# Substitutions in a minibinder against a cold-shock protein

The target belongs to the cold-shock DNA-binding protein family, and its sequence here may represent a single domain. The site is a β-sheet face with adjoining loops, where exposed phenylalanines lie among charged and polar residues.

Target sequence: MPTGTVKFFNDDKGFGFITPENGGTDVFVHVSALQRGGSLREGDKVSYELGQDRKTGKSKAENVSVL

Starting minibinder, 79 residues: MSRAERVELVKREVRRRLKRQGVEVEDEADVERAANKIAEALDSGKLSEAKARRLMDQFAYYAKRQGLEFLVEVAFGDQ

In silico complex, binder last:
Amino acid sequence: MPTGTVKFFNDDKGFGFITPENGGTDVFVHVSALQRGGSLREGDKVSYELGQDRKTGKSKAENVSVL
Amino acid sequence: MSRAERVELVKREVRRRLKRQGVEVEDEADVERAANKIAEALDSGKLSEAKARRLMDQFAYYAKRQGLEFLVEVAFGDQ
Repeated sequence: MPTGTVKFFNDDKGFGFITPENGGTDVFVHVSALQRGGSLREGDKVSYELGQDRKTGKSKAENVSVL
Repeated sequence: MSRAERVELVKREVRRRLKRQGVEVEDEADVERAANKIAEALDSGKLSEAKARRLMDQFAYYAKRQGLEFLVEVAFGDQ
């Protein structure tokens, strides 16, 4: 299961980016992807699944859990 | 300062940061949309000037890495 660190999170819009532990391009995350709800903060360690945004085809995080 | 003047200042600051990151703006609407949202947040007091600068830095950083069109849509788009 991929893991990473939240690099940036905008509370007003509920989105941010995760820096993967194993490297690669940062992954977009929206607060709606959190399994238990709540919010994210810069520096949070998370596990997630890779998915795709249907509009853009870009990778996004799904089923995100704060570790 | 008027809303329009603030939007123009924010547009310049966003453009400068995008240029510094090497991002080309092919559709001016992307910058306009971002600037309007940031200016609105500054006017309402939801965003300090220091936080606005940090947001613009992050916006430009991720515009380079994820694509400007994508970032504008997820960060500022509801249209």

All structures and binding outcomes here are computed rather than measured. Each design is built on the running best, initially the starting minibinder, and compared with it. Target residues are labelled as such; all others are the binder's.

## Y62→W/F70→G/L71→I

Y62 in helix 3 contacts target K7, F8 and F17 and hydrogen-bonds to target D26. In helix 4, F70 meets target F28, T56 and K58, and L71 meets target F17. After these substitutions, the binder is predicted to bind about as before, and they are not kept. No reliable pose emerges to explain how losing the F70 ring is tolerated.

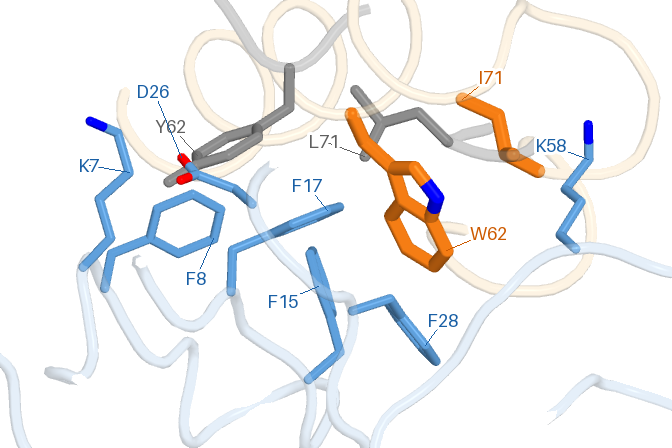
Y62→W/L71→I near target F8, F17 and D26, with old side chains gray, new ones orange and target residues blue. Only one of the repeated predictions is pictured each time, with dashes for its possible hydrogen bonds; a bond that most other predictions lack is treated as absent in the text.

## K37→D/Q66→T/E73→I

K37 in helix 2 has no stable target contact. Q66 in helix 3 touches target F17 and hydrogen-bonds to the target D26 backbone, while E73 in helix 4 pairs with target K55. The computed result is a loss in affinity. The pose is uncertain, but threonine may be too short to replace glutamine's hydrogen bond.

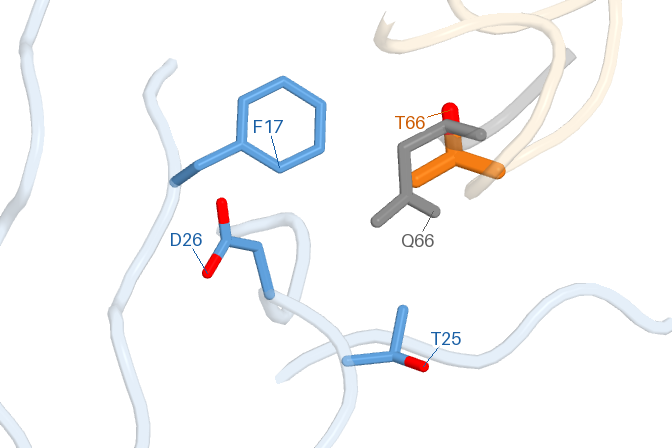
Q66→T near target F17, T25 and D26.

## Q58→L/Y62→Q/L71→D

Q58 in helix 3 rests against target F8, L71 against target F17, and Y62 against both. This form is predicted to grip the target less tightly. Its contacts are unresolved, though glutamine and aspartate are plausibly poor covers for exposed phenylalanines.

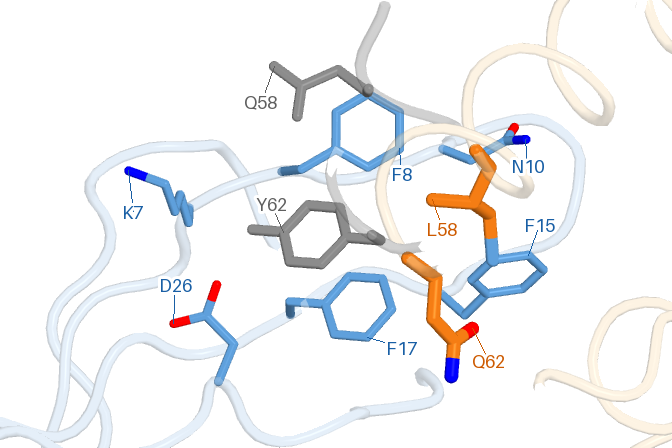
Q58→L/Y62→Q near target K7, F8 and F17.

## L55→A/Q58→E/R65→V/F70→V

In helix 3, L55 and Q58 touch target F8 and R65 has no consistent partner; F70 lies against target F28, T56 and K58. The prediction is poorer binding. No dependable pose is available, but smaller side chains at 55 and 70 may bury less surface.

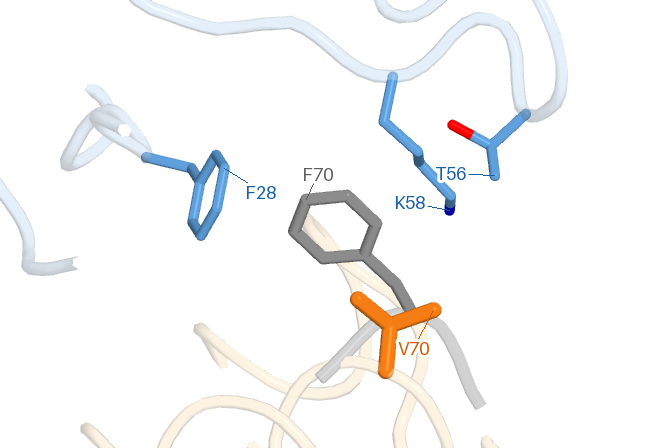
F70→V near target F28, T56 and K58.

## K46→L/L55→Q/Q58→A

K46 sits in a loop without lasting target contact, whereas L55 and Q58 both meet target F8. After the change, the binder is expected to bind about as well, and the running best stands. The placement is uncertain, but neither original contact appears indispensable.

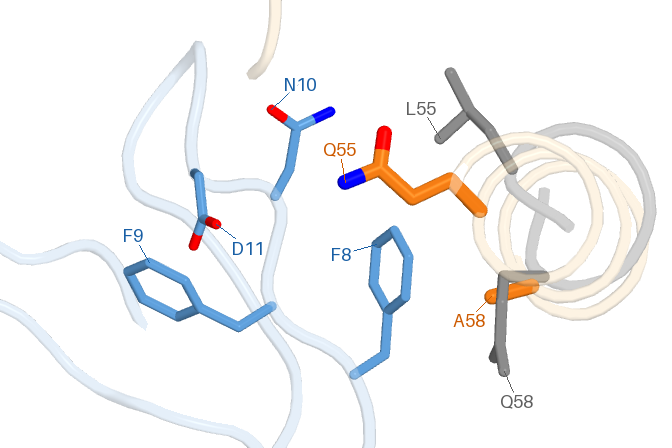
L55→Q/Q58→A near target F8 and N10.

## L55→E/F70→Y/L71→M/V74→M

L55 touches target F8, L71 touches target F17, and F70 and its helix 4 neighbour V74 share target F28. There is no real difference in predicted affinity. E55 disengages, and Y70 holds only target T56 and K58. M71 retains target F17 and M74 spans target F15 and F28, so flexible methionines may offset the losses.

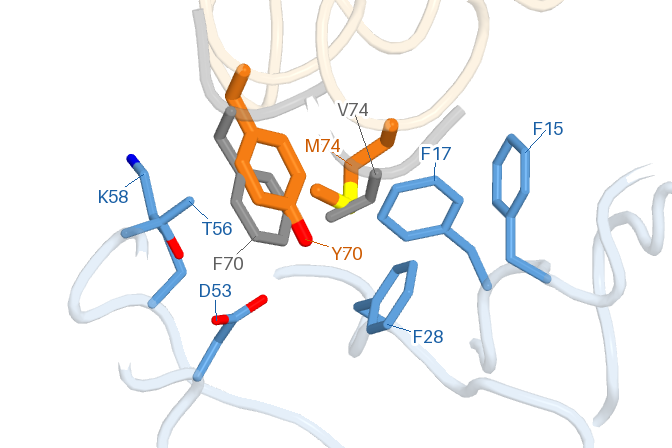
F70→Y/V74→M near target F15, F28, T56 and K58.

## K37→T/Y61→K/Q66→L/F70→W

K37 has no regular partner, Y61 in helix 3 hydrogen-bonds to target K7, and Q66 bonds to the target D26 backbone. F70 contacts target F28, T56 and K58. This design is expected to hold the target less tightly. Its pose is unresolved, but K61 may repel target K7, and leucine cannot form a side-chain hydrogen bond.

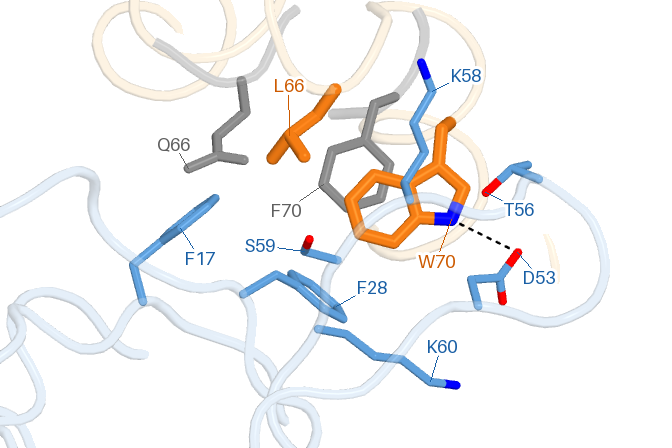
Q66→L/F70→W near target F17, F28 and K58.

## R54→K/L55→F/A75→L

R54 in helix 3 forms a salt bridge with target E42, L55 meets target F8, and A75 in helix 4 meets target F15. On balance, predicted binding is unaffected. Each replacement keeps its predecessor's partner, and L71 also reaches target F15. Preserving charge and hydrophobic character probably accounts for the tolerance.

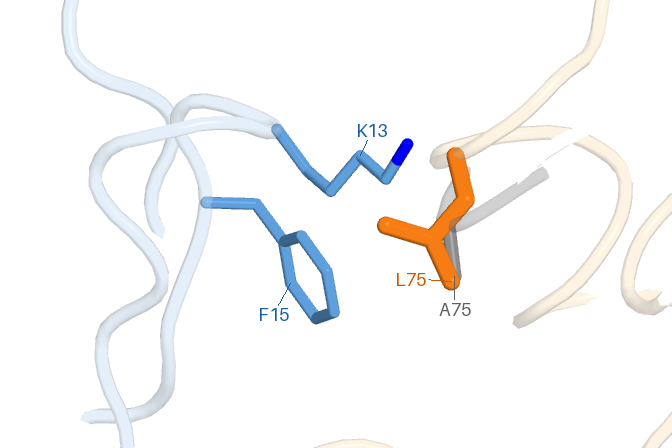
A75→L near target K13 and F15.

## Q66→K/F70→S/V74→W

Q66 contacts target F17 and the target D26 backbone, while F70 and V74 cover target F28. After these substitutions, the binder is predicted to bind more loosely. The new contacts cannot be assigned; lysine may not reproduce glutamine's bonding, and tryptophan may crowd the interface.

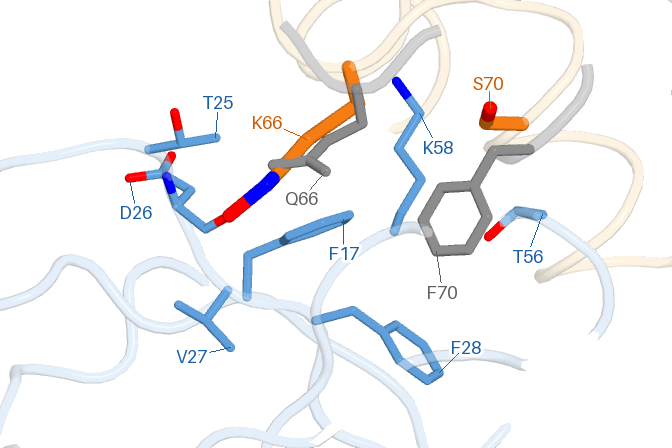
Q66→K/F70→S near target F17, D26 and F28.

## R54→L/L55→V/Y62→P/A75→Y

R54 pairs with target E42, L55 touches target F8, and A75 touches target F15. Y62 spans target K7, F8, F17 and D26. A loss in affinity is expected. Although the pose is uncertain, proline removes the aromatic ring and could distort helix 3, and leucine cannot keep the salt bridge.

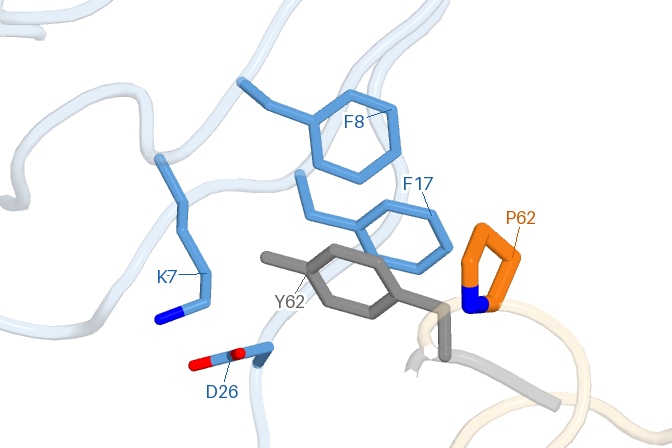
Y62→P near target K7, F8, F17 and D26.

## Q58→N/Y62→F/F70→Y

Q58 meets target F8, Y62 hydrogen-bonds to target D26, and F70 meets target F28, T56 and K58. This form is modelled to grip about as tightly, leaving the starting minibinder as the running best. N58 retains target F8, and Y70 retains only target K58. F62 keeps tyrosine's packing without its hydrogen bond, perhaps compensated by a new salt bridge from R65 to target D26.

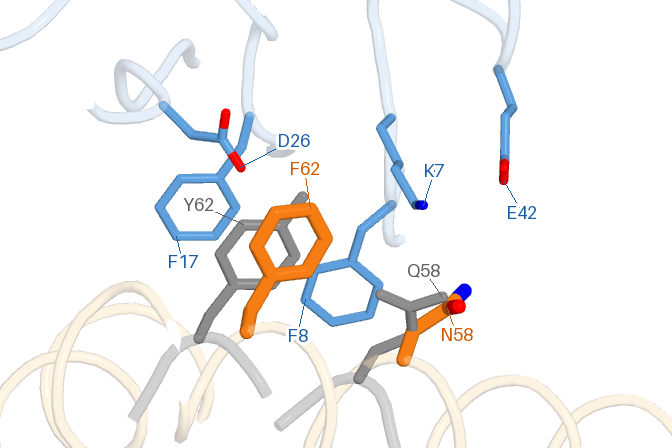
Q58→N/Y62→F near target F8, F17 and D26.

## D30→Y/M56→A/Y62→F/R65→M

D30 in helix 2 and M56 and R65 in helix 3 lack stable target contacts; Y62 lies against target K7, F8, F17 and D26. The prediction is improved binding, and this design becomes the running best.

The pose shifts, placing F62 on target F15 and F28 and M65 on target F17. Q58 gains a hydrogen bond to target N10, and F59 meets target K13 and F15. L55, F70 and A75 release target F8, K58 and F15, respectively, while Y30 and A56 remain unengaged. Nonpolar side chains at 62 and 65 may suit the aromatic face, but no substitution is isolated, and the previous design carries Y62→F without a gain.

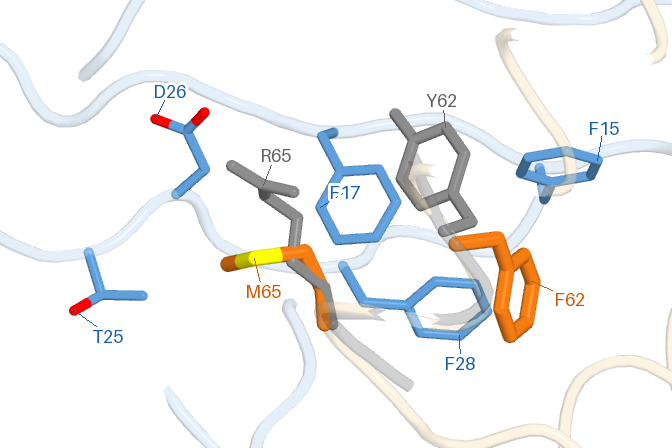
Y62→F/R65→M near target F15, F17 and F28, with the earlier binder superimposed on this design's pose.

## R20→M/A41→G/L71→A

R20 in helix 1, A41 in helix 2 and, in the shifted pose, L71 all lack persistent target contacts. After these substitutions, the binder is predicted to bind much more tightly, and all are carried into the new running best.

None of the new residues engages the target. Elsewhere, L55 gains target K13, M65 gains target D26 and A75 regains target F15, while F59 leaves target K13 and F15. The helices may settle differently, but the contacts do not explain so large a gain.

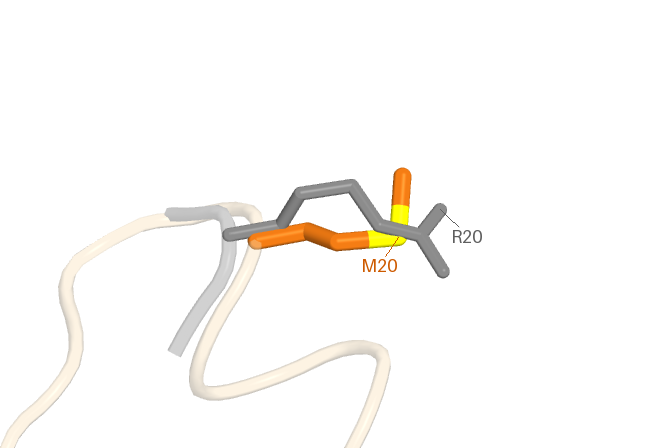
R20→M, with no target residue near enough to show.

## Q58→E/Q66→V/F70→L

Q58 now touches target F8 and F15 and hydrogen-bonds to target N10. Q66 lies against target F17, F28 and K58 and bonds to the target S59 backbone; F70 meets target F28, D53 and T56. The modelled result is a large loss in affinity. No reliable pose emerges, but valine's inability to make that backbone bond may contribute.

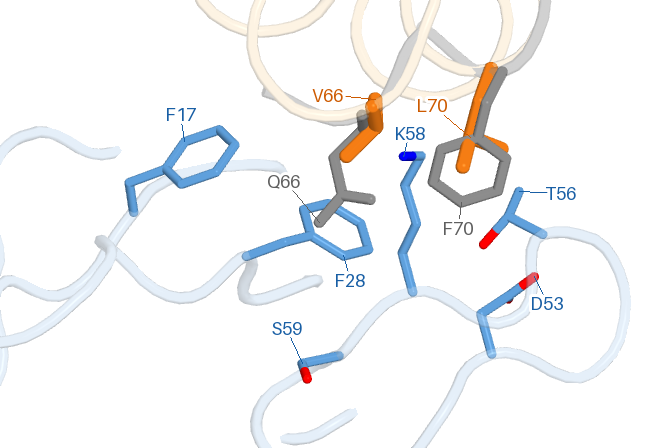
Q66→V/F70→L overlaid on the earlier design's pose, near target F17, F28 and S59.

## L55→W/Q58→M/F70→S/A75→Y

L55 touches target K13, Q58 bonds to target N10, F70 covers target F28, and A75 meets target F15. This form is predicted to grip far less tightly. Its placement is uncertain; bulky rings at 55 and 75 may crowd the site, while methionine lacks glutamine's hydrogen-bonding amide.

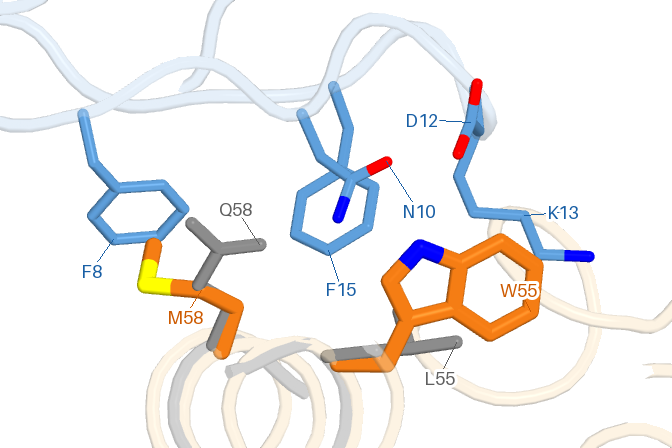
L55→W/Q58→M overlaid on the earlier design's pose, near target F8, N10 and K13.

## Q58→E/F62→V/A75→V

Q58 contacts target F8, N10 and F15, F62 spans target F15, F17 and F28, and A75 touches target F15. The computed outcome is poorer binding. E58 keeps the hydrogen bond to target N10 and V75 keeps target F15, but V62 misses target F28 and F76 in helix 4 leaves target K13. V74 picks up target F15 and F28, apparently without making up for the missing ring.

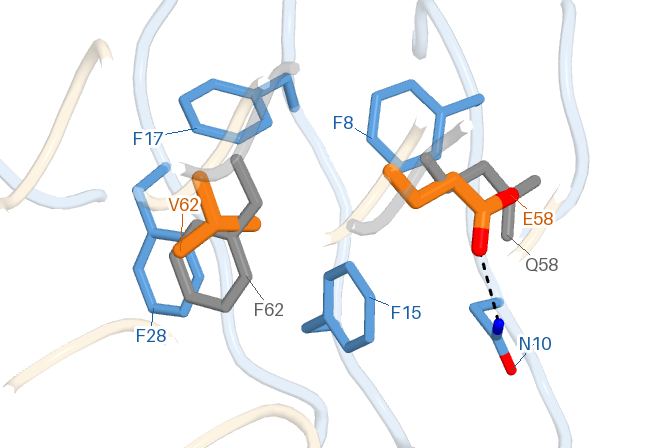
Q58→E/F62→V near target N10, F15, F17 and F28.

## L55→I/Q66→R/E73→P

L55 touches target K13, Q66 engages target F17, F28, K58 and S59, and E73 has no stable partner. After the change, the binder is expected to bind far more loosely.

R66 keeps glutamine's contacts, adding a salt bridge to target D53 and a hydrogen bond to target T56. K51 pairs with target D12, and V74 meets target F15. However, F70 loses target F28 and D53, Q58 loses target F15, and neither I55 nor P73 engages. Arginine may displace F70, or proline may disturb helix 4.

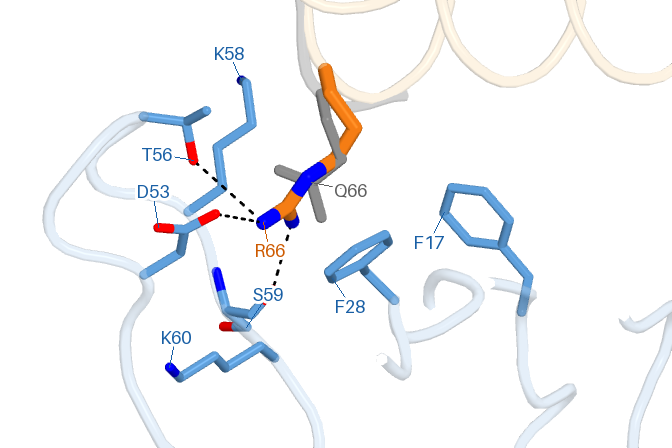
Q66→R near target F28, D53, T56 and S59.

## Overall best design

The best design combines D30→Y/M56→A/Y62→F/R65→M with R20→M/A41→G/L71→A. It is predicted to bind far better than the starting minibinder, with a confidently modelled interface.

Final sequence: MSRAERVELVKREVRRRLKMQGVEVEDEAYVERAANKIAEGLDSGKLSEAKARRLADQFAYFAKMQGLEFAVEVAFGDQ

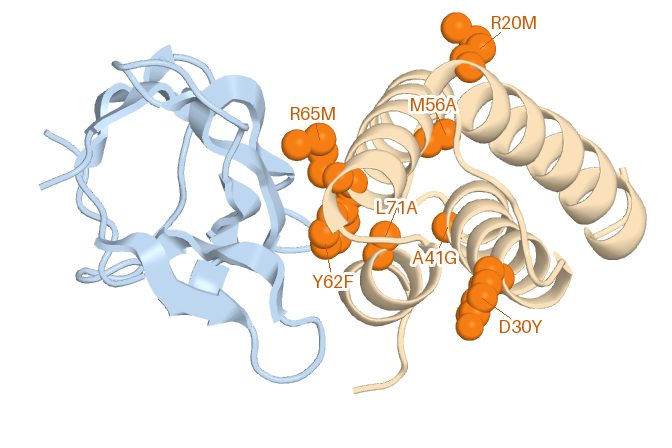
The whole final complex, with the target pale blue, the binder pale orange and side chains that differ from the start as orange spheres.

## What this target wants from a binder

The predictions favor covering target F8, F15, F17 and F28 with aromatic and nonpolar side chains from helices 3 and 4. Y61, F62, M65 and F70 provide most of this cover, with small A75 against target F15 and hydrophobic L55 and F76 against target K13. Neutral polar groups supply the hydrogen bonds: Q58 to target N10, Y61 to target D26 and Q66 to the target S59 backbone.

The predictions also favor an aromatic ring at 62 and glutamine at 66, since every design lacking either fares worse, although always alongside other substitutions. Helical prolines, and added salt bridges that come at the expense of aromatic packing, are disfavored. Positions away from the interface deserve attention too, as the largest predicted gain comes from substitutions with no stable target contact of their own.